# Mutating a helical minibinder against a bacterial quinone methyltransferase

The binder covered a methionine-rich surface on a bacterial demethylmenaquinone methyltransferase / 2-methoxy-6-polyprenyl-1,4-benzoquinol methylase. Helices, with contributions from strands and loops, presented a broad nonpolar area interspersed with arginines. The binder was a chain of 68 residues, forming two helices joined by a loop.

Target sequence: MINTPIDARATATTQARYQRLAPMYDRMEGMSERRFHPWRQRLWSLVQGPRVLEVGVGTGKNMPFWPHEVEITALDLTPGMLDRARQRAAALSLQADLRLGDVQTLEFPGASFDTVVATCVFCSVPDPVLGLRELKRVVKPGGQIILLEHMRSPQAVIGTIMDVLNPLVVRLMGANINRRTVENVRAAGWSIELAEDLGMGGIMKLIVARS

Starting binder sequence: MSKKAKKLLINILEFLQFFIISILEPRENAEEEGKPLFPMSSEANDKFNMSLIAIASLLEKKVEELKK

Structure prediction before any mutation:
């Protein structure tokens, strides 16, 4: 039984389509990372070590910004994302403890990290307060959380539009656009030191809080 | 245009661009590679995605013009 010609043809068709479209997808990614680059730079300049946990590492877009002097442990819920993160770490000659994990039920002892970091994670976590409480548990007393997150706009008109659109956004992206992340951080028991508006009229914020 | 209206317009356009990019960038949303929201041919889906990318590019250009 040979299935190679059928599989090879389907693969070649898929590959040809991606090659044809790749320049436009590269442009799209470039637009996104031009916006995020100064935000990632700002976030990682605030990280205090020696032990740091990043949740939701994804494909590892934060790795170029990791400080050299810290010990990084990084989590993602998705095996496929983690595989891509391992490839990027190897390409950058970076060492980190890359693990499969869910922020809602972390497998670390309490008080294990000096800083916990997340970038665009708490829009998609089913119970964001639970995840933030787990991060508070694993961070050392007086340790910090640093979040780069999109959330509901404080501008009344834009915020209302986001509320109306949110069910569609969840269906399209698996993420919420109308989360009240500053309130969730506070509800989880963190003491907020900074909630800095980074763009889009308060939709993108940098949050720094202490345990 | 007033300063407030211009700033609001920039915020709306930047949010719309962010939204479009987020739909089309499956690696960033922890989704598998882009599955169409609606059943349509592979050719129709490619045209739809290309249209969204073109709109995102126009929004970026308009935002840059407004910030000058």

In the starting model, the binder's first helix ran from target I158 and M200 to M28, placing binder F18 among target F36, H150, M200 and M204. Its second helix lay along target L21, M24 and M31, with acidic side chains reaching nearby arginines.

All structures and outcomes here were computed, not measured, and each binding change reflects how a prediction model judged the variant's interface. Every candidate was built from, and compared with, the best design so far, called the incumbent. Mutations always refer to the binder.

## Candidate 1: S22R/E33D

The predicted effect of S22R/E33D was positive. Binder R22 lay against target M173, as the serine had, and its longer aliphatic stem may have covered the methionine better. E33 had made no consistent contact, whereas D33 just reached target R84, a suitable neighbor for an acid. Meanwhile, binder E25 exchanged a salt bridge with target K61 for a hydrogen bond to S32. Neither mutation could be credited separately, and both entered the incumbent.

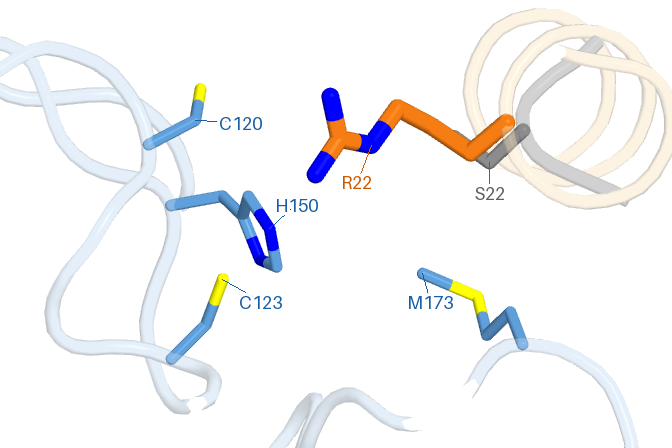
S22R is shown with target C120, C123, H150 and M173, with the old side chain in gray, the new one in orange and target residues in blue. In every panel, a dashed line is a polar contact in that particular model; the text counts only contacts that most of the models share.

## Candidate 2: L8E/F18L

With L8E/F18L, predicted affinity fell sharply. Binder L8 had rested on target I158, and F18 had occupied the cluster around F36 and H150. The model could not place this candidate reliably, so its contacts were unknown. A charge beside an isoleucine and the loss of a well-surrounded aromatic ring were both plausible causes. The pair was discarded.

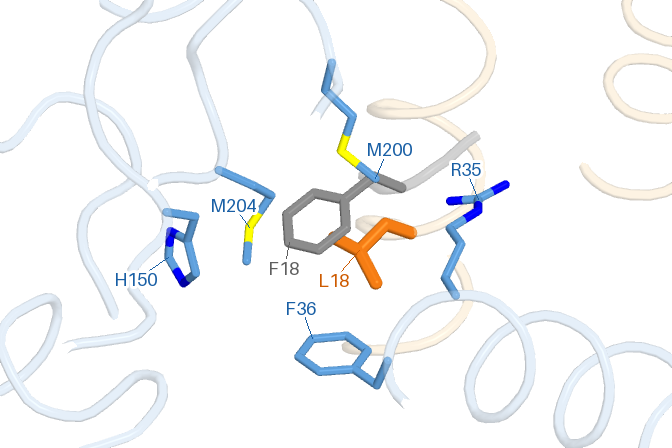
F18L is shown with target R35, F36, H150, M200 and M204.

## Candidate 3: F18I/L37A

F18I/L37A also ranked far worse and was dropped. Again, no dependable binding arrangement emerged. Isoleucine is hydrophobic but lacks the reach and flat face of phenylalanine, while alanine would probably be too short to preserve the contact between the binder's loop residue L37 and target L172. Two large setbacks now shared the replacement of F18, although each included another mutation.

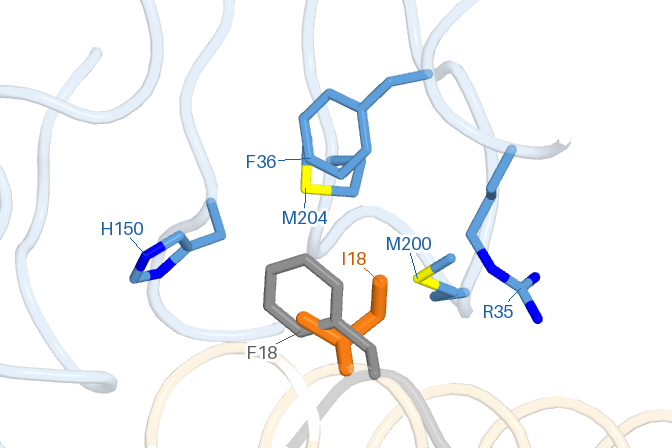
F18I is shown with target R35, F36, H150, M200 and M204.

## Candidate 4: I23F/M50E

Predicted affinity was essentially unchanged by I23F/M50E. The larger F23 extended the binder's contact from target M173 to L172 as well. In contrast, E50 retained only target M24 of the three residues that methionine had touched, losing L21 and Y25, and binder F15 lost target M200. Gains and losses may have cancelled, or none may have mattered much. The incumbent stood.

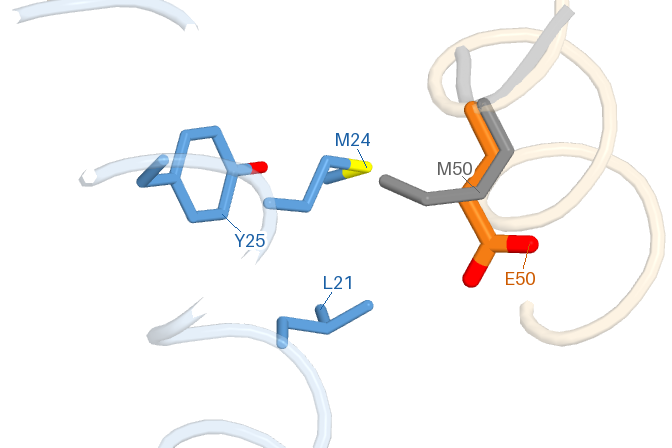
M50E is shown with target L21, M24 and Y25.

## Candidate 5: R22T/M50Q

R22T/M50Q ranked worse, and neither mutation was kept. Binder T22 still met target M173, while Q50 touched only M24. Glutamate at position 50 had given up the same contacts without an overall penalty, so suspicion fell on the shortening of R22. That remained an inference, since the glutamate had been accompanied by I23F.

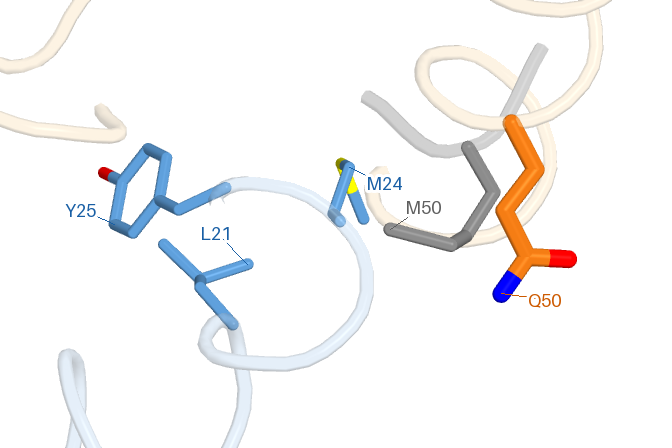
M50Q is shown with target L21, M24 and Y25.

## Candidate 6: E14A/A56V

The predicted effect of E14A/A56V was strongly negative. Binder E14 had hydrogen-bonded to target R35 through backbone, an interaction that alanine need not abolish, although the acid's attraction to the arginine would be gone. A56 had sat against target M31, where branched valine might crowd the interface or weaken the binder's helix. The complex was too uncertain to distinguish these possibilities, and the incumbent was retained.

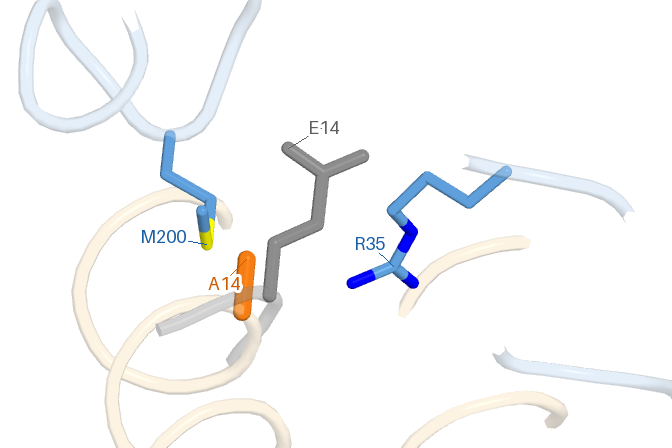
E14A is shown with target R35 and M200.

## Candidate 7: Q17Y/E60L

Q17Y/E60L produced a steep fall in predicted affinity. Binder Q17 had formed a hydrogen bond with target R35, and E60 had combined a salt bridge to R34 with contact against M31. Leucine cannot form that bridge, and bulky tyrosine would be unlikely to reproduce the glutamine's geometry. With no trustworthy model of the new complex, the loss of these arginine partners was only a likely explanation. The candidate was set aside.

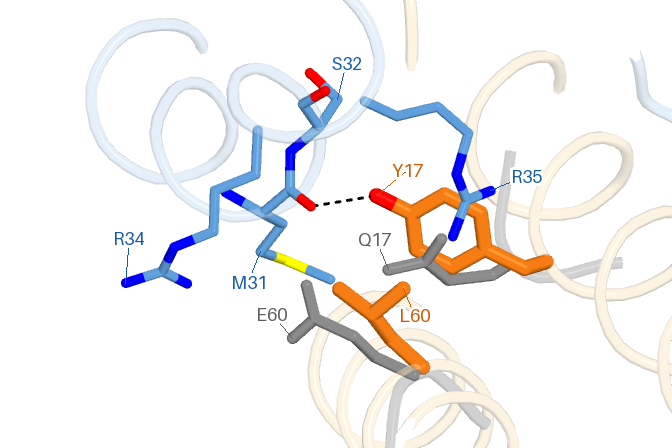
Q17Y and E60L are shown with target M31, S32, R34 and R35.

## Candidate 8: N11F/N49L

Against the incumbent, N11F/N49L ranked worse. Binder N11 had hydrogen-bonded to the backbone of target G201, and N49 to target Y25. F11 instead lay against target I158, M200 and I203, while L49 merely grazed Y25. Nearby, binder L8 lost target I158 and F15 lost M162 and M200, suggesting that the new ring disturbed its neighbors. Gains elsewhere, including the return of the salt bridge from binder E25 to target K61, apparently did not compensate. Both mutations were rejected.

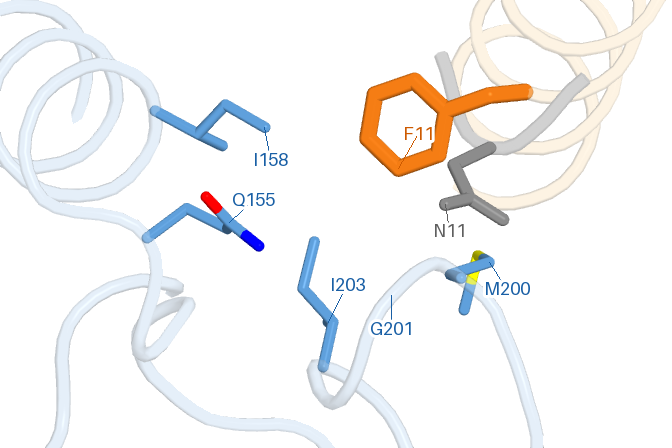
N11F is shown with target Q155, I158, M200, G201 and I203.

## Candidate 9: N11H/F15M

Predicted affinity rose with N11H/F15M. Binder H11 touched target I158, M200 and G201 without the asparagine's hydrogen bond, so that bond was evidently dispensable in this combination. M15 kept target M162 and I203 but relinquished M200. New contacts joined binder L8 to target V157, I12 to I161 and E14 to M200, although binder F19 lost V169. A compact polar ring beside a flexible methionine may have let the helix settle more closely. This candidate became the incumbent.

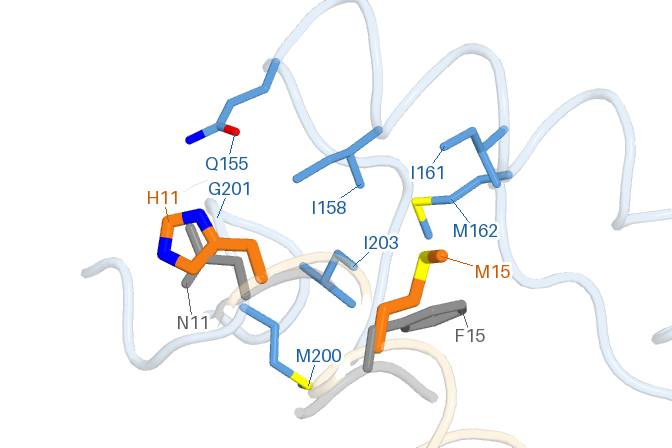
N11H and F15M are shown with target Q155, I158, I161, M162, M200, G201 and I203.

## Candidate 10: P26K/E32Q

P26K/E32Q ranked better still. Neither original residue had held a lasting contact with the target. Now binder K26 lay against target M173, and Q32 both rested on and hydrogen-bonded to target R84, while binder L37 lost L172. Lysine offers a long nonpolar stem, and removing a proline may also have regularized the helix. Notably, the neutral amide engaged an arginine that the acid had not. Both mutations were carried forward.

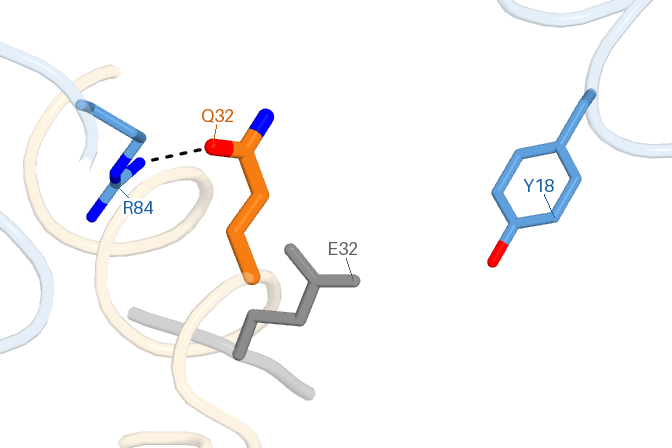
E32Q is shown with target Y18 and R84.

## Candidate 11: L16I/F18W

For L16I/F18W, the predicted effect was heavily negative. Binder position 16 lost only a marginal contact with target L165. W18 remained among target F36, H150, M200 and M204, but gained C120 at the expense of R35 and W39. Binder F19 lost target H150, and the contacts of L8 and I12 shifted. Taken with the leucine and isoleucine variants, this suggested a site closely matched to phenylalanine, though no candidate changed F18 alone. The incumbent remained in place.

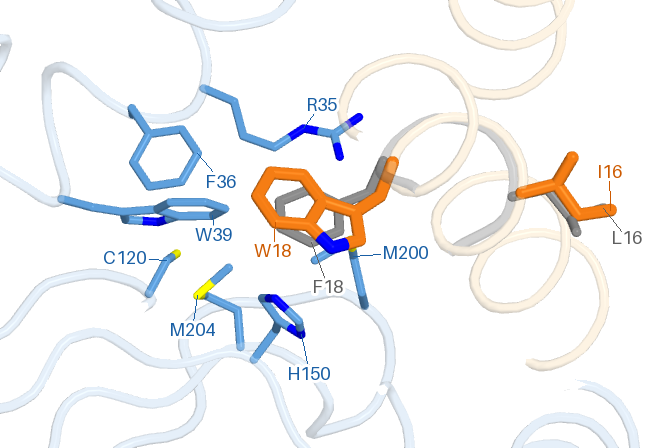
F18W and L16I are shown with target R35, F36, W39, C120, H150, M200 and M204.

## Candidate 12: A54Q/S57E

A54Q/S57E ranked about level with the incumbent and was not adopted. Binder position 54 had no regular target partner before or after. E57 replaced the serine's hydrogen bond to target R27 with a salt bridge and also reached M31. Exposed charge pairs often contribute little because water competes for both partners, which may explain the neutral result.

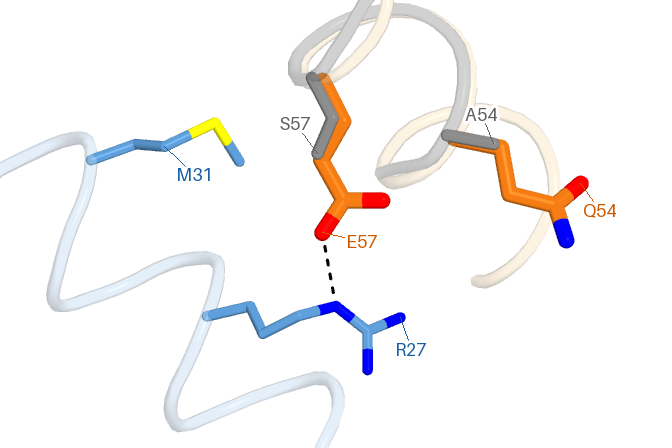
S57E and A54Q are shown with target R27 and M31.

## Candidate 13: M50L/S57D

The predicted effect of M50L/S57D was likewise neutral. In this incumbent, binder M50 only brushed target M24, whereas L50 made contact with both L21 and M24. D57 turned the hydrogen bond with target R27 into a salt bridge. The contacts looked better, but did not explain the lack of improvement, and neither mutation was retained.

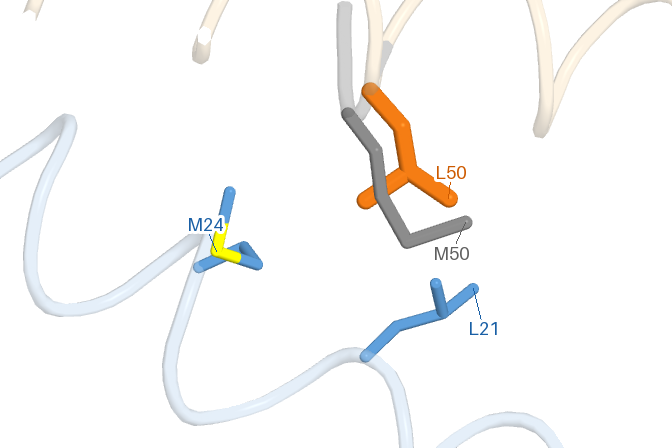
M50L is shown with target L21 and M24.

## Candidate 14: I23F/S42K/I53V

I23F/S42K/I53V raised predicted affinity. Binder F23 touched target L172 and M173, as isoleucine by then did. K42 lay against target R17, which serine had scarcely reached, presumably using its stem given their like charges. V53 kept target M24 and added R27. Elsewhere, binder H11 gained a hydrogen bond to target Q155, while F19 lost M173 and I203, and N29 lost its hydrogen bond to R84. I23F had earlier appeared in a neutral pair, so the source of the gain was unresolved. All three mutations joined the incumbent.

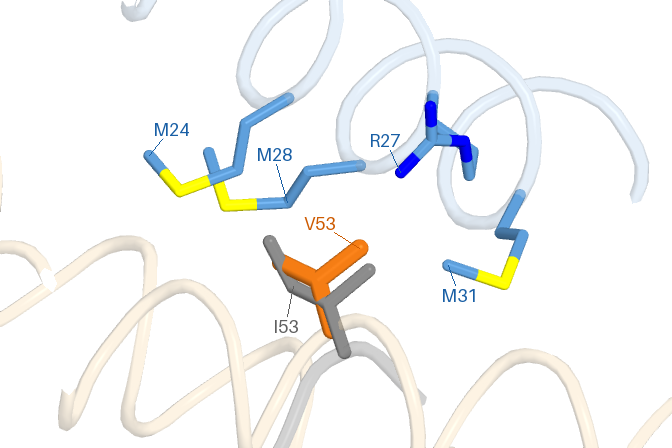
I53V is shown with target M24, R27, M28 and M31.

## Candidate 15: M50E/S57E

With M50E/S57E, predicted affinity held roughly steady. Both glutamates formed salt bridges with target R27; E50 kept the methionine's contact with M24, and E57 strengthened the serine's faint contact with M31. Binder E25 regained target K61, but I21 lost M28 and E60 lost M31. Once more, charge pairing with R27 brought no net benefit, and the incumbent was kept.

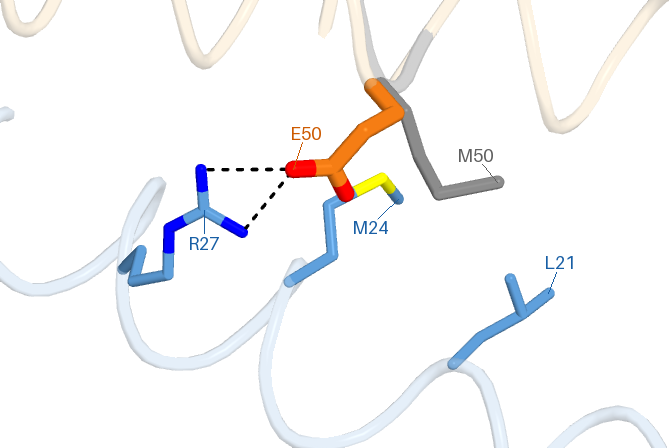
M50E is shown with target L21, M24 and R27.

## The resulting design

Candidate 14 was the best overall, carrying N11H/F15M/S22R/I23F/P26K/E32Q/E33D/S42K/I53V. It ranked far better than the starting design, and its interface was predicted with confidence.

Final binder sequence: MSKKAKKLLIHILEMLQFFIIRFLEKRENAEQDGKPLFPMSKEANDKFNMSLVAIASLLEKKVEELKK

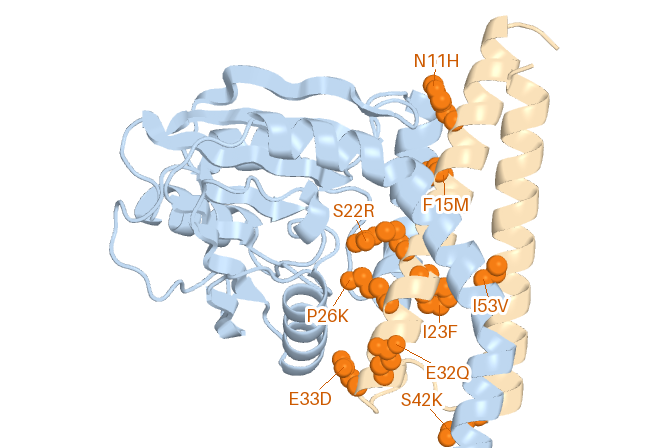
The final complex is shown with the target in pale blue, the binder in pale orange and side chains that differ from the start as orange spheres.

## What the predictions favor

The predictions favored a mainly hydrophobic first helix centered on binder F18, set among target F36, H150, M200 and M204. Nonpolar L8, I12 and M15 covered the region from target V157 to M162, with H11 supplying a compact polar ring near Q155. Binder I21 and L24 met target M28. Long side chains suited positions 22 and 26, with R22 finally reaching target C120 and K26 joining F23 against M173.

Around this core, the preferred design offered polar partners to target arginines: binder E14 and Q17 to R35, E60 to R34, Q32 and D33 to R84, and E31 and D46 to R17. On the second helix, it kept a small A56 against target M31 and a modest V53 against M24. Binder position 50 was fairly tolerant, and extra acids directed at target R27 brought no predicted gain.

The results argued most consistently against replacing binder F18 with either an aliphatic residue or a larger ring. They also counselled against charge at position 8, phenylalanine at 11, shortening R22, enlarging A56, and removing the polar groups at 14, 17, 49 or 60. Since mutations always came in groups, each of these preferences remained an inference from combined changes.